A tryptophan on one of its helices marks this site on the antirestriction protein ArdA from Phascolarctobacterium, amid aliphatic and aromatic side chains with acidic residues nearby. All structures here were computed, and every verdict on binding was a prediction from the modeled interface, never a measurement.

Target: MFKVFITNLGKYVEGKLIGKWLDLPCNNINEALKSIDVKPNSKYEEAFITDYENDWNYNVGEYENIYSLNELSKKLEKIQKEGSKEWLLAYCSALGENLQDAIENQEYQNSCFYQNEKTIDVTRELFNEWLNTIKDKELKKVIKWHFDYEEYAEEQLMDRYYDTEYGCIYI

Starting binder: MKSKKEIELIISILEIAADQVISKYEQKISMGDSEYSERIIKKGKTVKKQIKKYFEEELEIIEEEEEEEE

Co-folded model of the target and the binder:
């Protein structure tokens, strides 16, 4: 979901609020701009964004180029259709990386994401899966008693293993 | 099928777990503890090598698939 309130800049300066909500991606930006009296080579040539709403944690600039923003929204729609929305958002949250940079470099796809899980629970699950491959009963018992999942999750991987509101991610 | 990154994570968990056990029992030897501790250390080192080798085979398969996509 990605919405912007486009506003006629010139009319706003004149004390009039002429604008509308626009859902992105939009097939015809020029028609949307015309609907608020924004036209090239006219008295009102410019629009700006006075409000926005999205579920991508993206901060929209007041003077952001609407055509560029529309192209970004098409990329976001593709990522959502692929089922990768929460993966991308977790990556950006974990590293503090700009959303557009993360989309362009696609490095989030080189991480391991566990949606709606915490580091400690994923660590326990993977550890138990591995433990079942050990045939030596004595060693298996000793490892099981001494491995500290909390210490592992907090200390051994803290720079590469992150809990986010979307799940945990190993980068 | 596990991803390359997930296999790397599993290997890291295995190595840390084995190392924690080895370190704990090495400390018991330095405090005068016995043959049992030496046996556990030897087993831990052996298992660490065997399991790492097992997962390295899976990594090689994934790397071959990535090269074929180039």
């Amino acid at each position: 979901m990605f919405k912007v309130f486009i506003t006629n800049l010139g009319k706003y300066v004149e004390g009039k609020l002429i604008g509308k909500w626009l859902d992105l991606p939009c097939n015809n930006i020029n028609e949307a701009l015309k609907s608020i009296d924004v036209k090239p080579n006219s008295k009102y040539e410019e629009a700006f964004i006075t409000d926005y709403e999205n579920d991508w944690n993206y901060n929209v600039g007041e003077y952001e180029n609407i055509y560029s923003l529309n192209e970004l929204s098409k990329k976001l729609e593709k990522i959502q259709k692929e089922g990768s929305k929460e993966w991308l958002l977790a990556y950006c949250s974990a590293l503090g990386e700009n959303l557009q940079d993360a989309i362009e470099n696609q490095e989030y796809q080189n991480s391991c994401f566990y949606q709606n899980e915490k580091t400690i629970d994923v660590t326990r699950e993977l550890f138990n899966e591995w433990l079942n491959t050990i045939k030596d009963k004595e060693l298996k018992k000793v490892i099981k008693w001494h491995f500290d999942y909390e210490e592992y999750a907090e200390e051994q991987l803290m720079d590469r293993y992150y809990d986010t509101e979307y799940g945990c991610i190993y980068i | 099928m596990k991803s390359k990154k997930e296999i790397e994570l599993i290997i890291s968990i295995l190595e840390i777990a084995a190392d924690q056990v080895i370190s704990k029992y090495e400390q018991k030897i330095s405090m005068g503890d016995s043959e049992y501790s030496e046996r556990i250390i030897k087993k831990g080192k052996t298992v660490k090598k065997q399991i790492k080798k097992y997962f390295e085979e899976e990594l090689e398969i994934i790397e071959e698939e990535e090269e074929e996509e180039e």

The 70-residue minibinder laid its first helix along the target from Cys112 and Tyr170, past Leu126, Trp130 and Phe147, to His146. Its second helix covered target Glu138 and Leu139. Each mutant was compared with the template, the best design up to that point. Below, residues numbered up to 70 belong to the binder and higher ones to the target.

I13R was predicted to destabilize the complex severely. Ile13, in the first helix, had nestled among target Thr123, Leu126, Phe127, Phe147 and Tyr152, whereas the mutant could not be placed reliably. This largely nonpolar pocket probably could not accommodate a long, charged side chain.

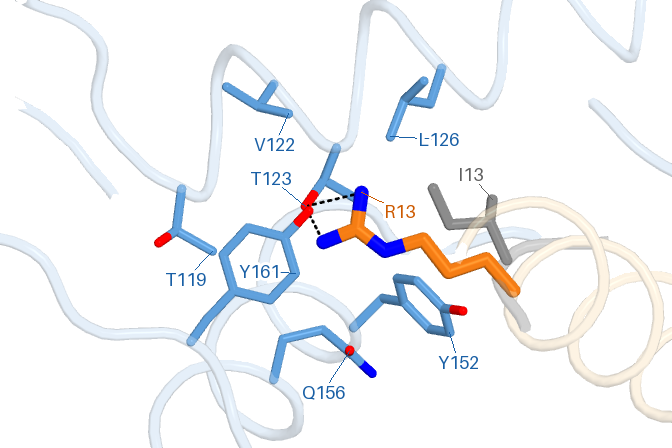
I13R near target Thr123, Leu126 and Tyr152, with the old side chain gray, the new one orange and target residues blue. The close-ups each come from a single predicted structure, whose polar contacts are dashed; the discussion ignores those that don't recur across predictions.

A17L was predicted to be harmful. One turn farther along, Ala17 had rested against target Phe127 and Phe147, and leucine left the binding mode uncertain. Although its chemistry suited those rings, there may have been too little room.

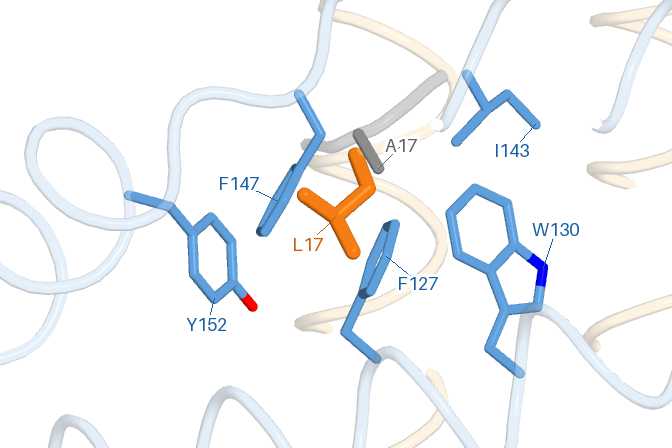
A17L with target Phe127, Trp130 and Phe147.

For K2Y, the prediction was a less stable complex. Lys2, in the N-terminal loop, had formed a salt bridge with target Glu129, and the mutant had no dependable model. Losing that charge pair may have mattered in this template.

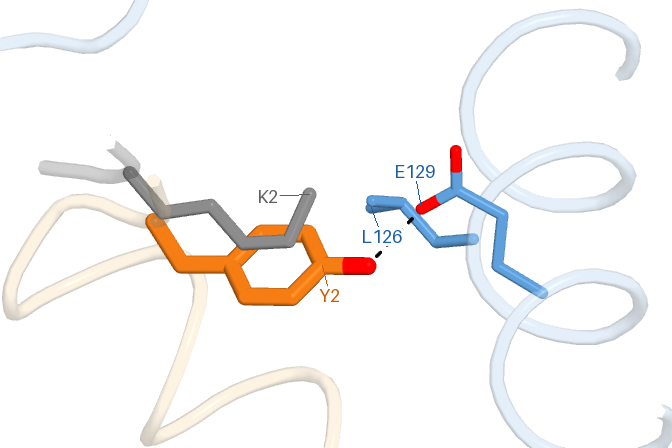
K2Y with target Leu126 and Glu129.

S3E was also predicted to destabilize the complex. Ser3, in the same loop, had only grazed target Cys112, which hardly explained why glutamate left the binder's placement unresolved.

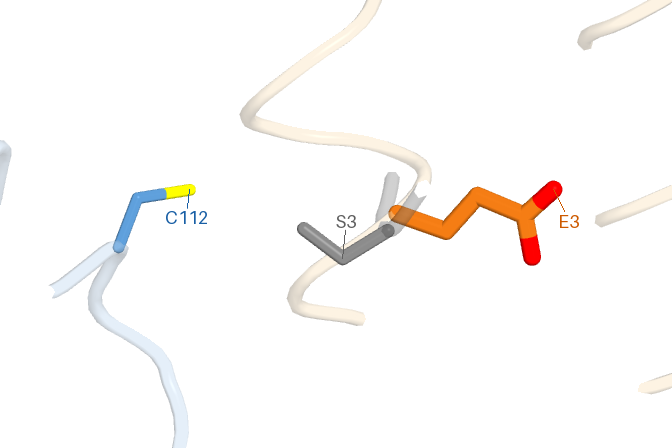
S3E beside target Cys112.

L9H/Q20N/V21A was predicted to be harmful. Along the first helix, Leu9 had contacted target Leu126, Tyr161 and Tyr170, Gln20 had met Phe147, and Val21 had covered Val142 and Ile143. No reliable arrangement emerged. More polar or shorter side chains plausibly weakened the packing, but their effects could not be separated.

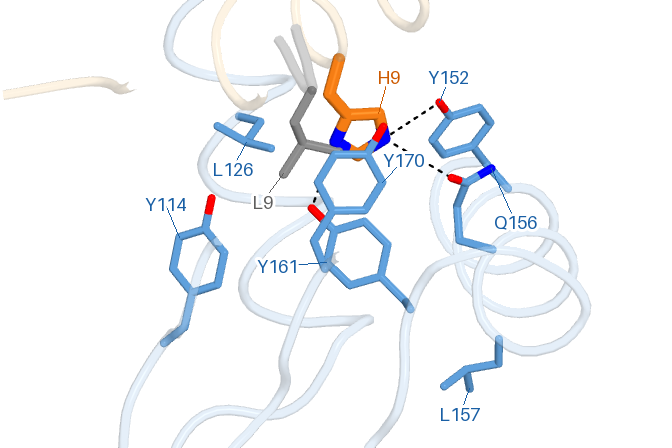
L9H with target Leu126, Tyr161 and Tyr170.

K2L/K24A/R39K lowered the predicted stability. The template had salt bridges from Lys2 to target Glu129 and from Arg39, in the second helix, to Glu138, while Lys24 leaned on His146. Leucine could not pair with an acid and alanine offered little reach, but the mutant's model was too uncertain to assign blame.

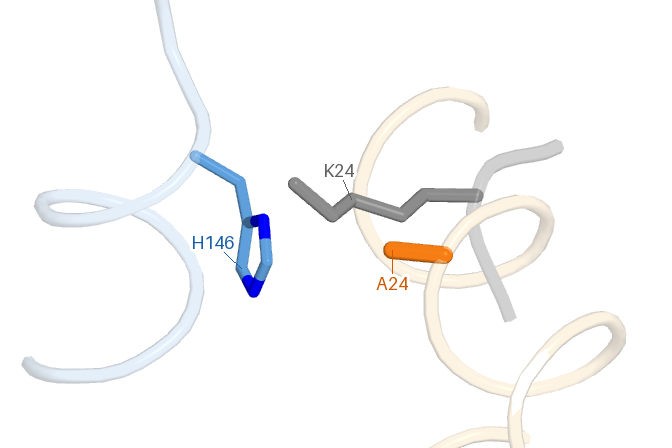
K24A beside target His146.

G44I was predicted to stabilize the complex greatly and became the template. Gly44, in the second helix, had scarcely reached target Leu139, whereas isoleucine packed against it. Binder Tyr36 also gained a hydrogen bond to Glu138, although Val21 lost contact with Val142. Isoleucine probably filled a hydrophobic gap, and replacing a flexible glycine may have steadied the helix.

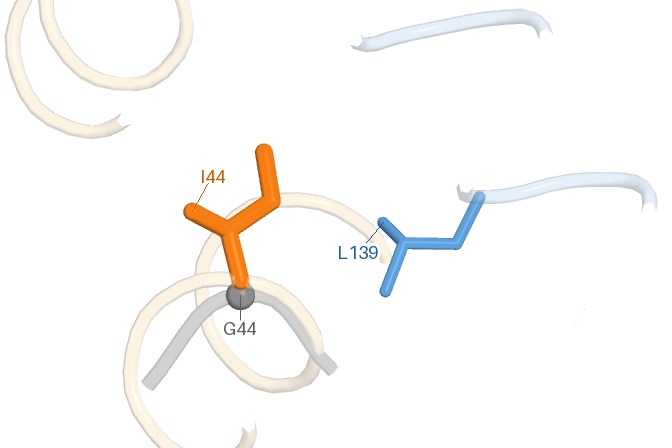
G44I beside target Leu139.

S3F/L9Y/I51W was predicted to be very harmful. Phe3 found no lasting partner. Tyr9 hydrogen-bonded to target Thr123 and reached Tyr152 and Gln156, but gave up the leucine's contact with Tyr170. Trp51, in the second helix, kept the contact with Trp130 and added Thr133, while binder Glu8 lost a salt bridge to Arg160. The bulky rings may together have strained the fit despite their new contacts.

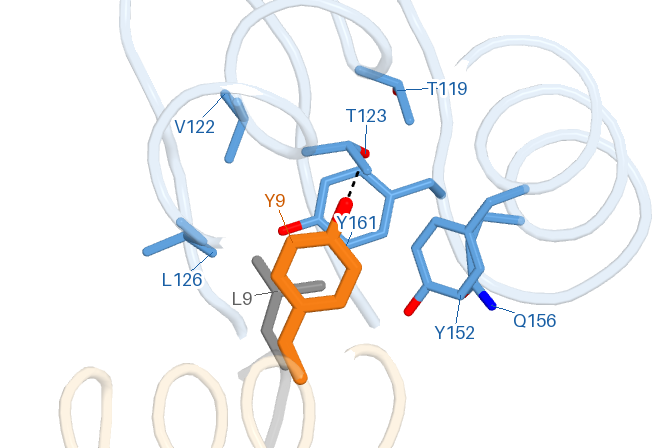
L9Y with target Thr123, Leu126, Tyr152 and Tyr161.

S30A was predicted to be harmless but no help, so the template stayed. Neither serine nor alanine at this first-helix position engaged the target consistently.

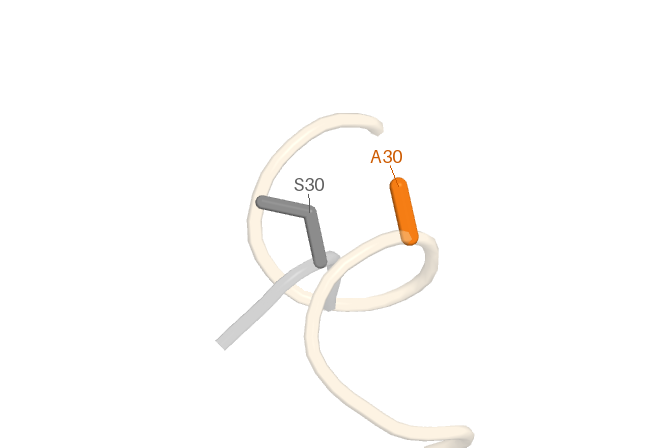
S30A, with no target residue close enough to be drawn.

A large predicted destabilization followed K5D/E8A/I44K. Lys5 had lain against target Ser111, Cys112, Tyr170 and Ile171, Glu8 had paired with Arg160, and Ile44 had covered Leu139. The mutant could not be positioned with confidence. A charge facing Leu139 was a likely cause, given the earlier gain from isoleucine, but was not tested alone.

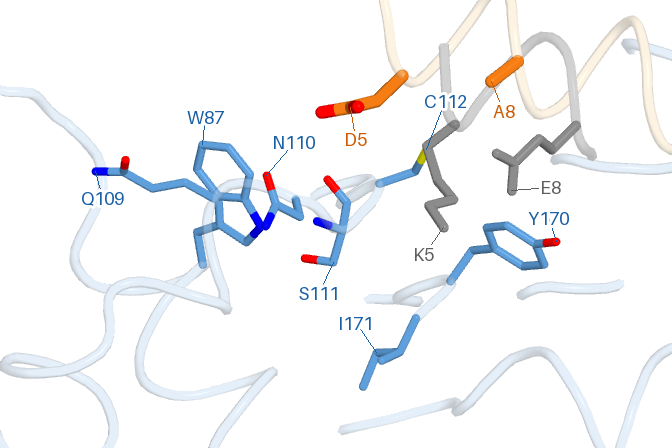
K5D and E8A with target Ser111, Cys112, Tyr170 and Ile171.

K5P/L9M/I51S was predicted to be helpful, and all three mutations were carried forward. Pro5 kept contact with target Cys112 and Tyr170 and removed a positive charge close to Arg160; proline is generally tolerated at the start of a helix. Flexible Met9 retained Leu126 and Tyr161, exchanging Tyr170 for Thr123 and Tyr152. Ser51 still touched Trp130 and now hydrogen-bonded to it. Any of these could have contributed, and the gain came despite loss of the salt bridge from binder Glu8 to Arg160.

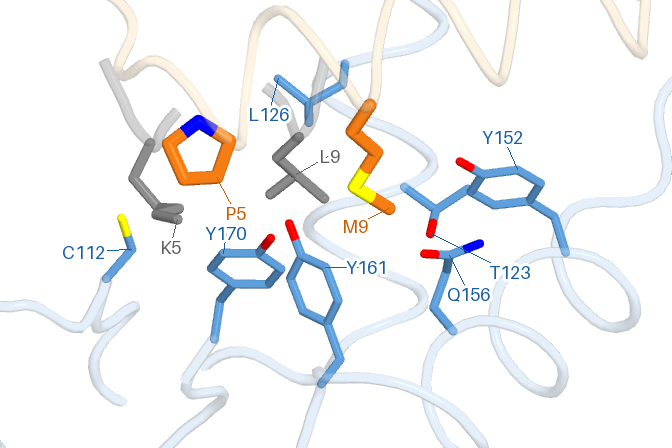
L9M and K5P with target Cys112, Leu126, Tyr152, Tyr161 and Tyr170.

Y25Q left the predicted stability about the same and was not kept. Tyr25, in the first helix, had lain on target Val142 and His146, which glutamine only brushed. That packing apparently contributed little.

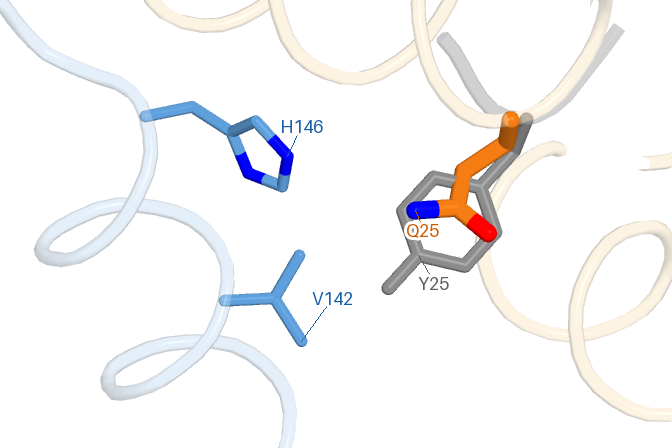
Y25Q with target Val142 and His146.

K2W was predicted to be neutral and was set aside. In this template, Lys2 touched target Leu126 and Glu129 without a salt bridge, and tryptophan retained only the Glu129 contact. Having no charge pair to lose may explain why a ring was tolerated here when tyrosine earlier was not.

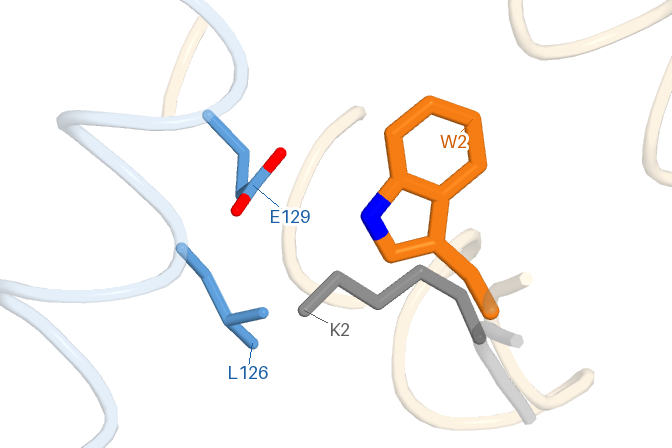
K2W with target Leu126 and Glu129.

A18Q/I40N/I44V was predicted to destabilize the complex sharply. Gln18 pressed on target Trp130, which alanine had barely reached. In the second helix, Asn40 only skimmed Val142, where isoleucine had packed, while Val44 kept the contacts with Leu139 and Ile143. The binder shifted as a whole, and Lys2 came away from Leu126 and Glu129. Thinner hydrophobic cover from the second helix was a possible cause, though no mutation was isolated.

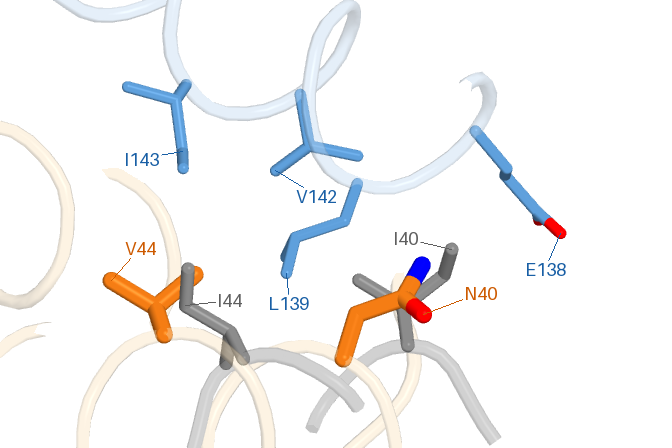
I44V and I40N with target Glu138, Leu139, Val142 and Ile143.

V21S was predicted to be harmless, without displacing the template. Val21 had contacted target Val142, Ile143 and His146, whereas serine hydrogen-bonded to the Val142 backbone. Binder Gln20 also gained a hydrogen bond to the Asp148 backbone, so polar contacts may have offset the lost packing.

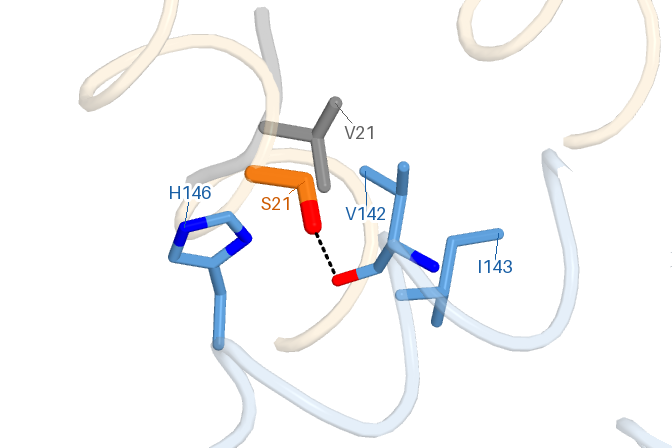
V21S with target Val142, Ile143 and His146.

With A18I, the predicted stability hardly moved, and alanine was retained. Isoleucine turned a glancing contact between the first helix and target Trp130 into real packing, evidently to little benefit.

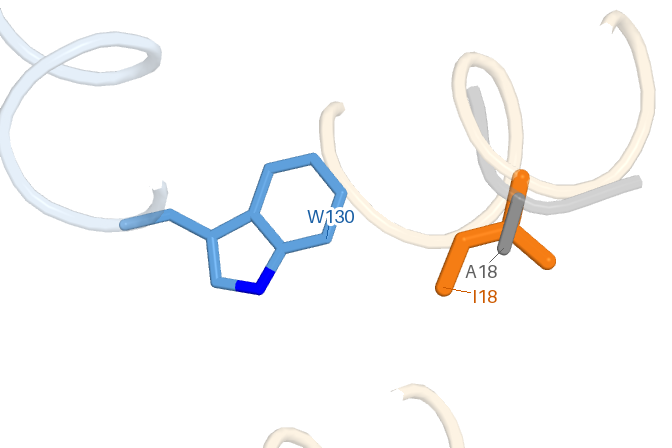
A18I beside target Trp130.

E6D was predicted to stabilize the complex and was adopted. Like glutamate, Asp6, early in the first helix, hydrogen-bonded to target Tyr114 and touched Tyr114 and Leu126. Binder Lys2 lost contact with Leu126, and Met9 with Thr123. The contacts did not explain the gain, although a shorter acid might hold the same bond with less loss of flexibility.

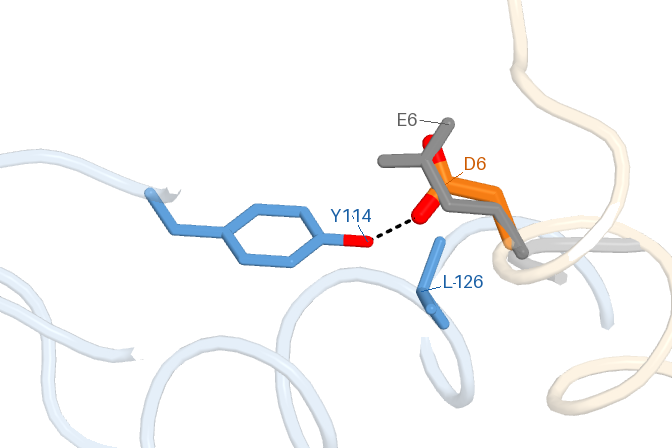
E6D with target Tyr114 and Leu126.

The best design overall was K5P/E6D/L9M/G44I/I51S, with a confidently modeled interface and a predicted stability far above that of the starting binder.

Final binder: MKSKPDIEMIISILEIAADQVISKYEQKISMGDSEYSERIIKKIKTVKKQSKKYFEEELEIIEEEEEEEE

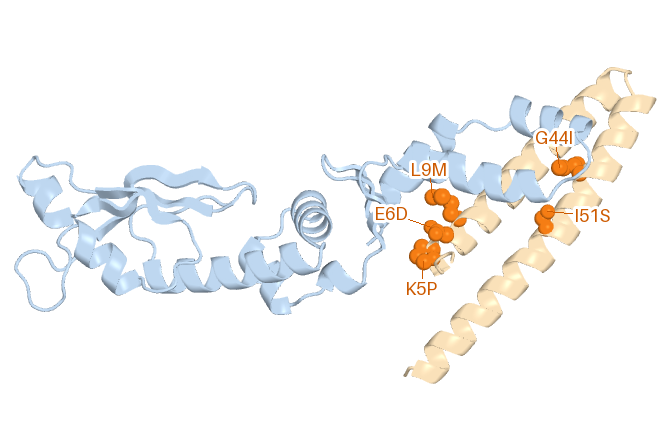
The final complex, with the target pale blue, the binder pale orange and side chains that differ from the start as orange spheres.

Taken together, the predictions favored a closely fitted hydrophobic core: binder Ile13 in the pocket lined by target Leu126, Phe127, Phe147 and Tyr152, a small Ala17 against Phe147, and Ile44 on Leu139 and Ile143. Around this core they favored a short acid at binder position 6 bonding to Tyr114 and, as a group, Pro5 on Cys112 and Tyr170, Met9 between Leu126 and Tyr161, and Ser51 bonding to Trp130. The best model also placed Ile40 on Val142 and paired Lys2 with Glu129 and Lys43 with Asp136 and Glu138. Binder positions 18, 21, 25 and 30 tolerated the single mutations tried.

The predictions argued against arginine at position 13, added bulk at 17, glutamate at 3, glycine at 44, and removing Lys2 while it formed a salt bridge. Less certainly, since these came only in combinations, they disfavored rings at 9 and 51, a polar residue at 40 and a charge at 44.